Side-chain changes in a minibinder against ribonuclease P protein component 2

The site on ribonuclease P protein component 2 posed a problem of mixed chemistry. Greasy and charged side chains lay close together across helices, strands and a loop, and a binder had to cover the former without leaving the latter buried and unpaired.

Target sequence: MKGLKNLPLSLRERKRYIAFKIIPEEGEDFTYSDLQAGIWNTLLDFLGEYGVSRTSFWLMKDCWDEGQKMGILRCNHKSIDVVLTSLGMIDRLGDNRITFKILNITGTINSIKKKNYCSFKG

Starting binder, a helical protein of 66 residues: DEDKEEMFALVAALILAASERMERNDDKITRKFREFLSAFRAWIRGGTISVEEVERYAEDFVKALQ

Backbone model:
Amino acid sequence: MKGLKNLPLSLRERKRYIAFKIIPEEGEDFTYSDLQAGIWNTLLDFLGEYGVSRTSFWLMKDCWDEGQKMGILRCNHKSIDVVLTSLGMIDRLGDNRITFKILNITGTINSIKKKNYCSFKG
Amino acid sequence: DEDKEEMFALVAALILAASERMERNDDKITRKFREFLSAFRAWIRGGTISVEEVERYAEDFVKALQ
């Protein structure tokens, strides 16, 4: 029996990790639940369920730093523009007006750890 | 839609540019960036602002970066 062919790089999904910080403008503080709901509802409204699934989007809860308001999300490399744009659509989390600041975009989780954005040991 | 893809690429680029320069909530760069995002939101949600107007806000923000 012959071994299976390796897929070319162009056919394999490449992952990207986006580190972000929430810059508050005005209003009360927000919770992680507000963040998760804000991002998910915006992505679903913007892209639909199928569109979101094609991004391979994942919000990495274990990497959320409540004190710094910093988080990490993952998506595939083809979806960077639409994911960043979706974050730009978000002007409020709960009753707090906010702006997303992008801290870094990397191909590996280890690059994020080198910048101290996440203490996750995964 | 190619027009949306081009706009998304522009928005993504400006988000990254703003992120490198945002230092305070109320500085000129941050205010111009928020004005651009507000124009973009108005365009994509209902088209009450033309694409040319969104691009004008983008130019104003880029000028503030210089």
């Amino acid at each position: 029996m012959k071994g299976l062919k390796n897929l070319p790089l162009s056919l394999r999904e490449r992952k990207r990790y986006i580190a972000f910080k929430i810059i508050p403008e005005e209003g009360e503080d927000f919770t992680y639940s507000d963040l998760q709901a804000g991002i998910w509802n915006t992505l679903l409204d913007f892209l639909g369920e199928y569109g979101v699934s094609r991004t391979s989007f994942w919000l990495m809860k274990d990497c959320w730093d409540e004190g710094q308001k910093m988080g990490i999300l993952r998506c595939n490399h083809k979806s960077i523009d639409v994911v960043l744009t979706s974050l730009g659509m978000i002007d409020r989390l709960g009753d707090n007006r906010i702006t997303f600041k992008i801290l870094n975009i990397t191909g590996t989780i280890n690059s994020i750890k080198k910048k101290n954005y996440c203490s996750f040991k995964g | 839609d190619e027009d949306k893809e081009e706009m998304f690429a522009l928005v993504a680029a400006l988000i990254l540019a703003a992120s490198e320069r945002m230092e305070r909530n109320d500085d000129k760069i941050t205010r111009k960036f928020r004005e651009f995002l507000s124009a973009f939101r108005a365009w994509i949600r209902g088209g009450t602002i033309s694409v040319e107007e969104v691009e004008r806000y983008a130019e104003d923000f880029v000028k503030a970066l210089q």

All structures and binding effects were model predictions, and experiments might show otherwise. Each variant was compared with its parent, the best design up to that point.

The first variant changed R to M at position 34, R to L at 41 and R to K at 45, all in the binder's second helix. R34 had formed a salt bridge with target E25 and a hydrogen bond to T99, R41 had bonded to the target backbone at G88 and M89, and R45 had rested on M89. With these mutations, the binder was expected to bind far less tightly. Only L41 still reached the target, at M89. Losing the polar anchors probably mattered, since methionine and leucine side chains cannot replace them.

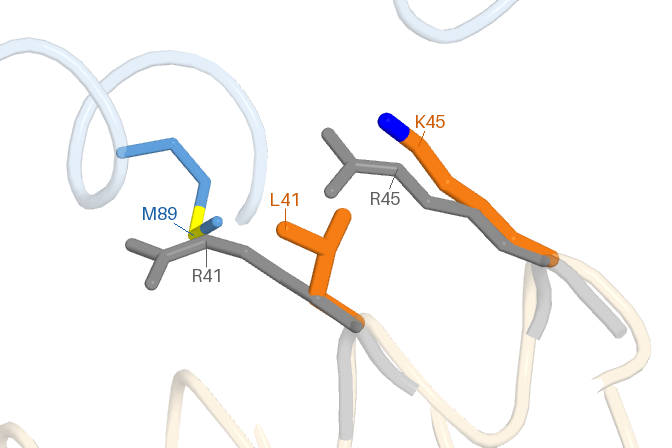
R to L at 41 and R to K at 45 near target M89, with the old binder laid onto the new pose (old side chains gray, new orange, target residues blue). Throughout, dashed lines are the polar contacts of just the one model drawn; only those that persist from model to model count as bonds in the text.

Next came A to K at position 12, R to L at 34 and R to K at 45. Binder A12, in the first helix, had sat against target D81 and L84, while the arginines had met E25, T99 and M89. Upon these mutations, the complex was predicted to form much less readily. No reliable pose emerged, so contacts could not explain the result.

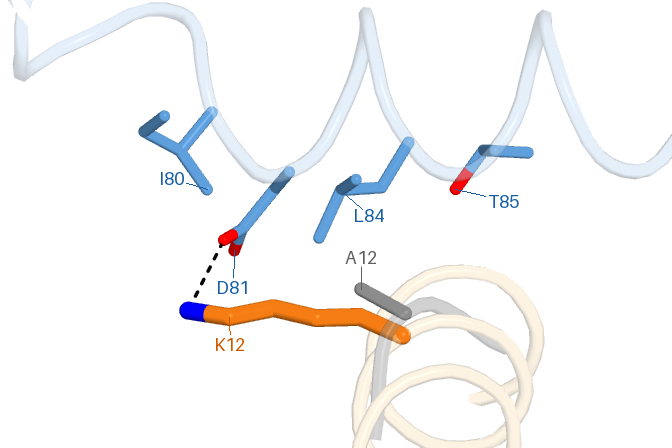
A to K at 12, with target I80, D81, L84 and T85.

Another variant carried F to N at position 8, L to S at 16 and F to L at 33. The original residues had covered target F46, V82 and T85, L84 and I102, and T99, respectively. Predicted recognition of the target was poorer. N8 retained only T85, and S16 and L33 merely grazed the surface. The smaller side chains probably left hydrophobic surface uncovered.

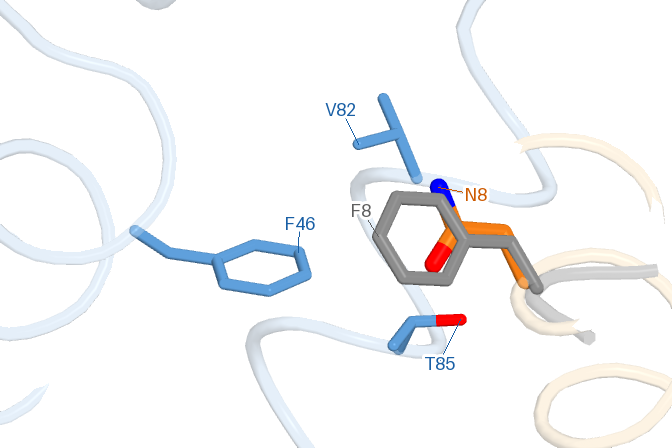
F to N at 8, with target F46, V82 and T85.

A to W at position 12 was combined with L to I at 16 and N to D at 25. Binder A12 and L16 had flanked target L84, and the loop residue N25 had hydrogen-bonded to the backbone of E25. The modelled bond with the target was much weaker than in the parent. W12 additionally reached target I80, but I16 made only glancing contact and D25 lost the hydrogen bond. Tryptophan may have wedged the helices apart, and aspartate placed a negative charge beside a glutamate.

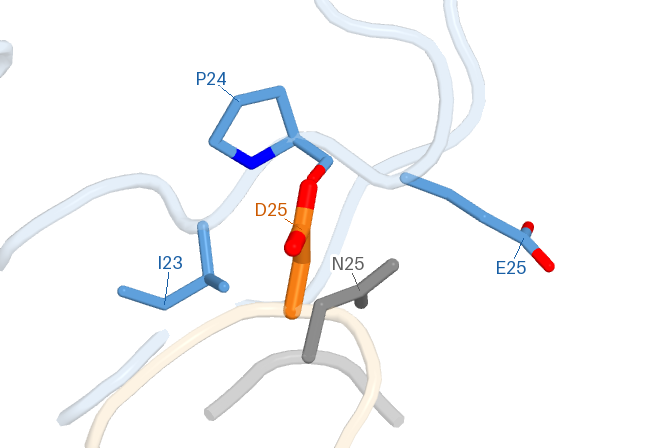
N to D at 25, with target I23, P24 and E25.

The following variant changed L to Q at position 16, F to W at 33 and R to V at 41. These had touched target L84 and I102, T99, and the stretch from G88 to D91, respectively. If these mutations were applied, binding was predicted to fall steeply. Q16 lost I102, W33 only brushed G88, and V41 touched M89 without bonding to its backbone. Reduced packing and missing hydrogen bonds may both have contributed.

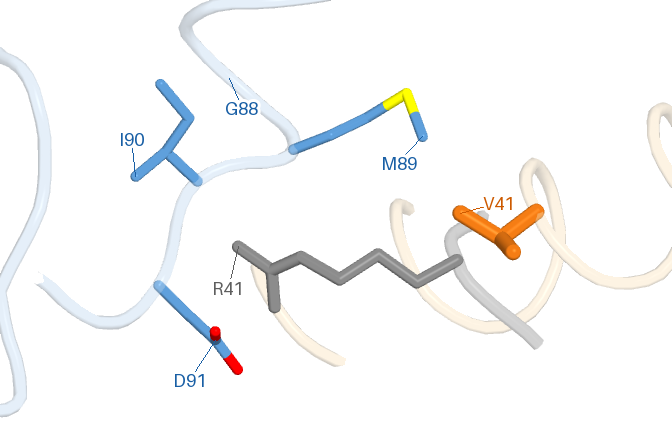
R to V at 41, with target G88, M89, I90 and D91.

A to N at position 9 accompanied I to L at 15 and R to S at 41. Binder A9 had skimmed target D81, I15 had lain on L84 and I102, and R41 had held the backbone at G88 and M89. When these were introduced, the computed complex was weaker. N9 and L15 kept their predecessors' contacts, whereas S41 scarcely reached M89. Serine was probably too short to supply the backbone bonds.

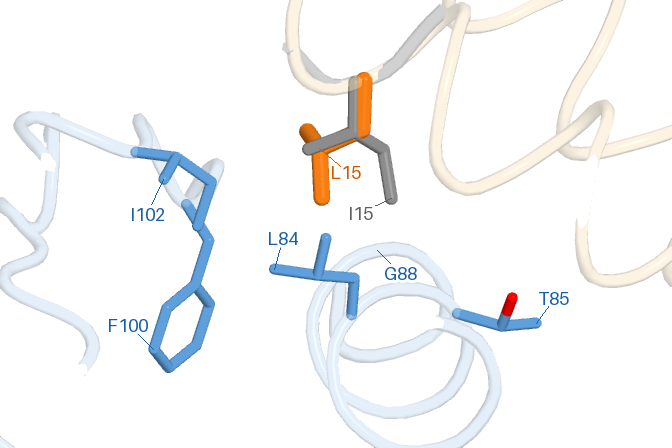
I to L at 15, with target L84, T85, G88, F100 and I102.

The next set was I to V at position 15, S to Y at 19 and N to T at 25. Binder I15 had touched target L84 and I102, while S19 and N25 had hydrogen-bonded to the backbone of I102 and E25, respectively. With this set, the binder was expected to bind much less tightly. It had no dependable pose, leaving the cause uncertain.

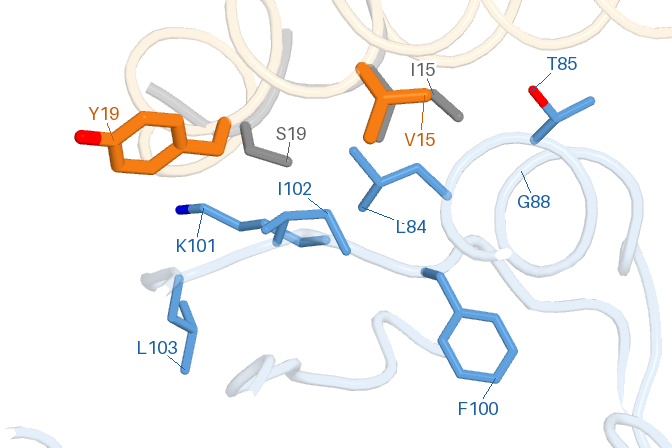
S to Y at 19 and I to V at 15, with target residues including L84, K101 and I102.

S to Y at position 19 was also tried with R to G at 34 and R to K at 45. The old residues had engaged target K101 and I102, E25 and T99, and M89, respectively. Upon mutation, the complex was predicted to form far less readily. Again the pose was unresolved. The shared tyrosine may have been too bulky where serine had fitted against the target strand, although glycine also removed a salt bridge and tends to destabilize helices.

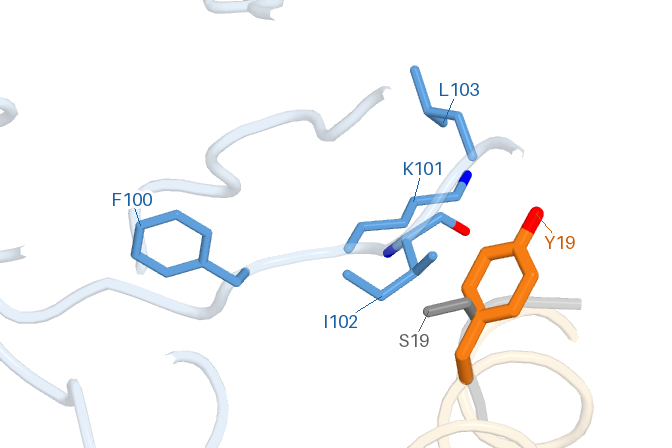
S to Y at 19, with target F100, K101, I102 and L103.

I to V at position 15 was then joined by I to F at 44 and V to A at 54. Binder I15 had contacted target L84 and I102, I44 had contacted F46 and M89, and V54, in the third helix, had no persistent contact. Modelled recognition was poorer in this variant. V15 retained only I102, and F44 only F46. Altered packing, at the interface or within the binder, could have been responsible.

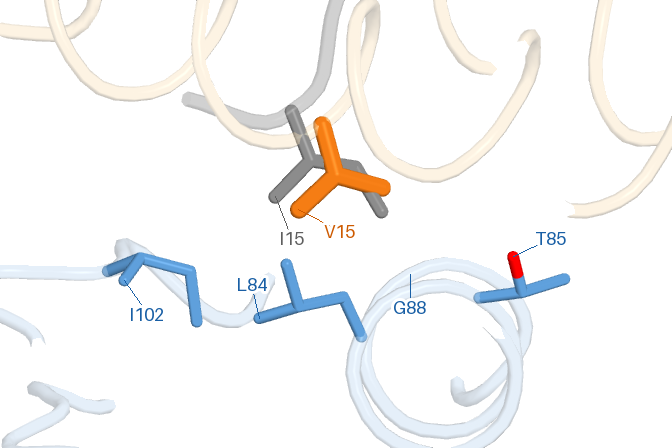
I to V at 15, with target L84, T85, G88 and I102.

A further variant had R to K at position 34, F to L at 40 and R to V at 41. Binder R34 had paired with target E25, F40 had covered T85 and M89, and R41 had bonded to the backbone nearby. The predicted bond with the target was weaker than in the parent. K34 preserved arginine's interactions, but L40 hardly reached T85 and V41 made no hydrogen bonds. The loss therefore probably arose at 40 or 41.

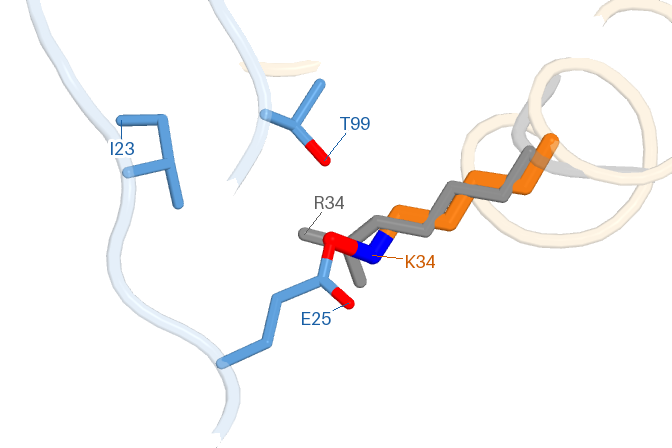
R to K at 34, with target I23, E25 and T99.

F to L at position 8 came with A to L at 12 and N to D at 25. The old residues had met target F46, V82 and T85, D81 and L84, and P24 and E25, respectively. If these were applied, binding was expected to go down. L8 only brushed T85, and D25 lost its hold on E25. L12 kept alanine's partners, but binder I15 and L16 left target L84, suggesting that the extra bulk displaced the helix.

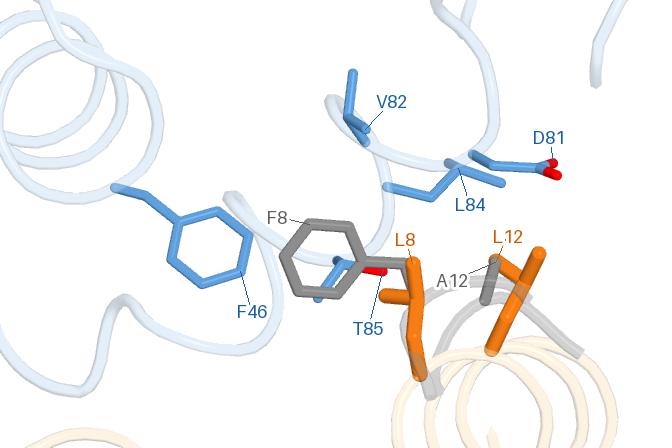
A to L at 12 and F to L at 8, with target F46, D81, V82, L84 and T85.

The next variant changed M to L at position 22, L to R at 37 and R to L at 45. Binder M22 had lain on target T99 and K101, L37 on G88, and R45 on M89. When these were introduced, the modelled complex was tighter, and this variant became the parent. R37 packed against target M89 and D91 and hydrogen-bonded to T99 and the backbone of I90 and I98. L45 settled on target D45 and F46, while L22 made little contact. Arginine's reach into a polar region and leucine's fit against an aromatic ring were plausible causes, though neither was isolated.

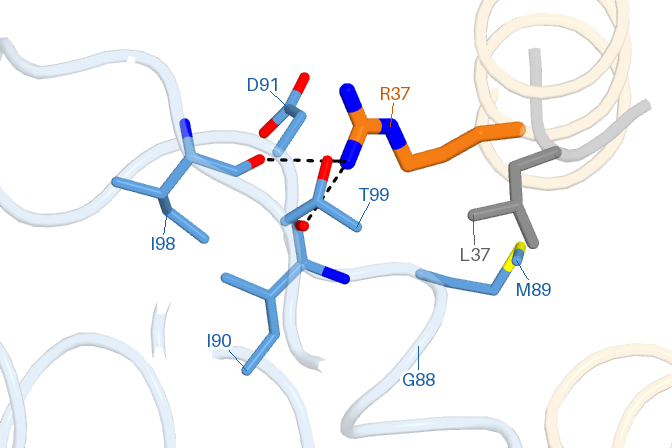
L to R at 37, with target G88, M89, I90, D91, I98 and T99.

This parent received I to V at position 15, R to K at 41 and I to A at 44. Here binder I15 had touched target T85 and G88, R41 had engaged D91 and the M89 backbone, and I44 had touched F46. With these mutations, the binder was expected to bind about as tightly, and the parent was retained. V15 kept G88 and A44 barely met F46. K41 preserved both the backbone bond and the salt bridge, suggesting that a long, positive hydrogen-bond donor sufficed there.

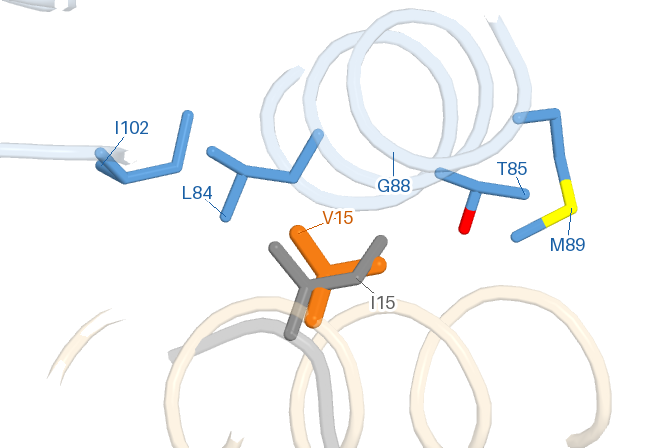
I to V at 15, with target L84, T85, G88, M89 and I102.

E to R at position 20 was tried with R to K at 37 and L to V at 45. Binder E20 had grazed target K101, R37 had bonded to I90, I98 and T99, and L45 had covered D45 and F46. Upon these changes, the complex was predicted to form less readily. R20 had no lasting contact and V45 kept only F46. K37 paired with target D91 but lost the hydrogen bonds, suggesting that charge alone could not replace arginine's branched tip.

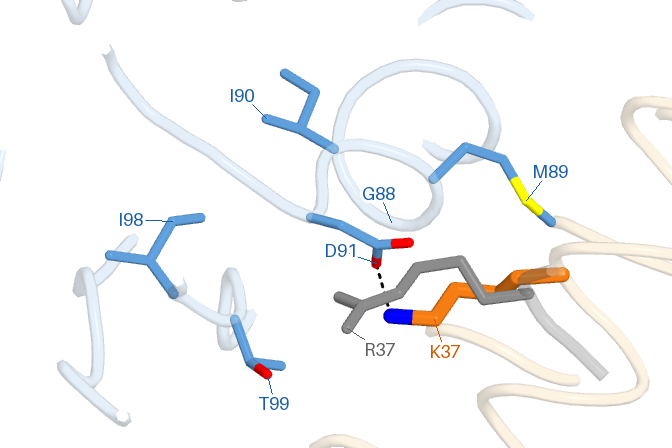
R to K at 37, with target G88, M89, I90, D91, I98 and T99.

Another variant combined I to V at position 15, A to Y at 18 and D to P at 27. Binder I15 had rested on target T85 and G88, and the other two had made no stable contact. Predicted recognition was better, and this variant became the parent. V15 kept G88, Y18 reached T99, and binder S19 and L22 packed against target K101. The first helix may have seated more closely on the strand. P27 stayed clear of the target but may have steadied the start of the second helix.

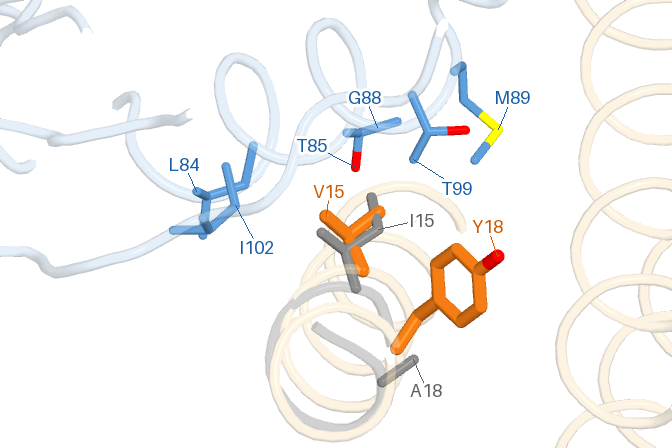
I to V at 15 and A to Y at 18, with target residues including G88, T99 and I102.

The new parent was given V to Q at position 15, F to W at 40 and R to V at 41. Binder V15 had touched target G88, F40 had spanned F46, T85 and M89, and R41 had bonded to the M89 backbone. The computed bond with the target was far weaker than in the parent. Q15 made only fleeting contacts, W40 traded F46 for G88, and V41 lost the hydrogen bond. A polar group amid greasy residues and a larger ring probably compounded that loss.

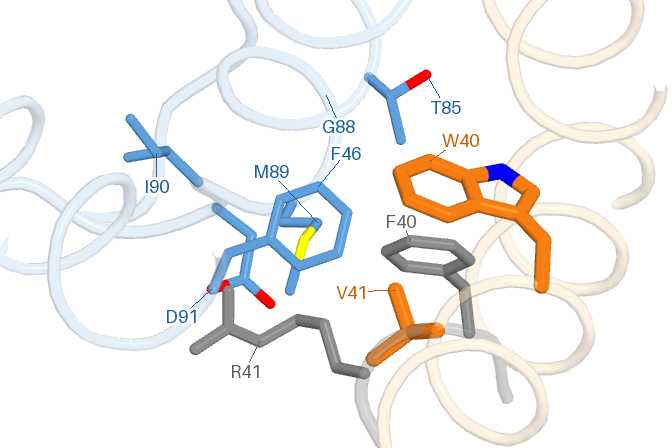
F to W at 40 and R to V at 41, with target residues including F46, T85, G88 and M89.

L to I at position 16 was combined with Y to H at 18 and E to Y at 23. Binder L16 had covered target L84 and I102, Y18 had touched T99, and E23 had formed a salt bridge with K101. If these were applied, binding was predicted to stay roughly flat, and the parent was kept. I16 held both partners, H18 only skimmed T99, and Y23 had no steady contact. Neither the tyrosine packing nor the salt bridge appeared essential.

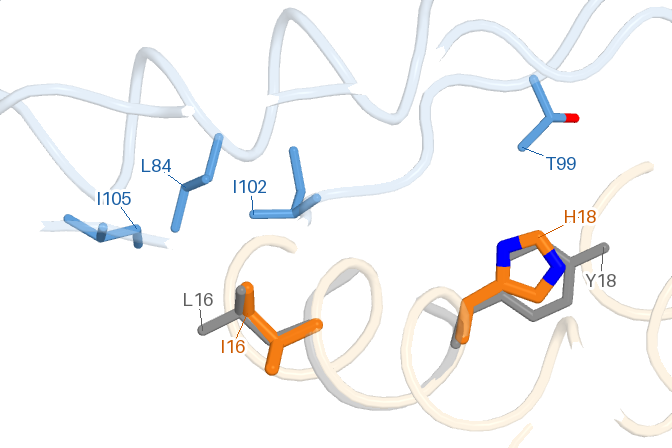
L to I at 16 and Y to H at 18, with target L84, T99, I102 and I105.

The best design carried I to V at position 15, A to Y at 18, M to L at 22, D to P at 27, L to R at 37 and R to L at 45. It was predicted to bind better than the starting design, with a confidently modelled interface.

Final binder: DEDKEEMFALVAALVLAYSERLERNDPKITRKFREFRSAFRAWILGGTISVEEVERYAEDFVKALQ

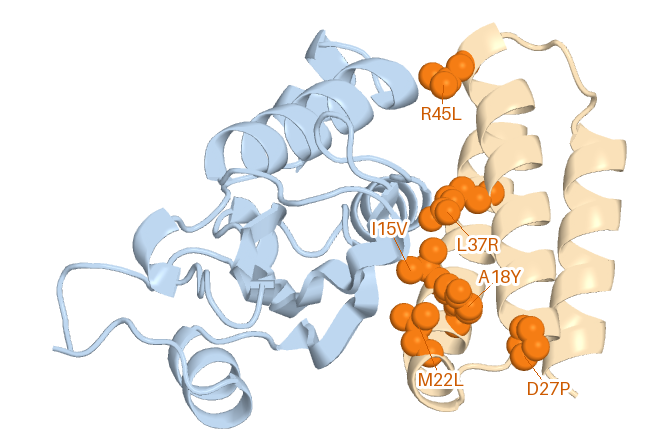
The final complex, with the target pale blue, the binder pale orange and side chains that differ from the start as orange spheres.

Because mutations always came in groups, preferences at single positions remained inferences. The predictions favored a hydrophobic face over the target's helices: phenylalanine at binder positions 8 and 40 around T85, valine or isoleucine at 15, leucine or isoleucine at 16 against L84 and I102, and leucine at 45 against F46. They favored small residues at the close approaches, with alanine at 12 and serine at 19.

At the polar edge, they favored arginine at binder position 37, a positive side chain at 34 facing target E25, and arginine or lysine at 41 reaching the M89 backbone. Positions 18, 23 and 44 appeared more tolerant. The changes to avoid were added bulk at 12 or 19, polar residues at 8, 15 or 16, aspartate at 25, and uncharged replacements at 34 or 41.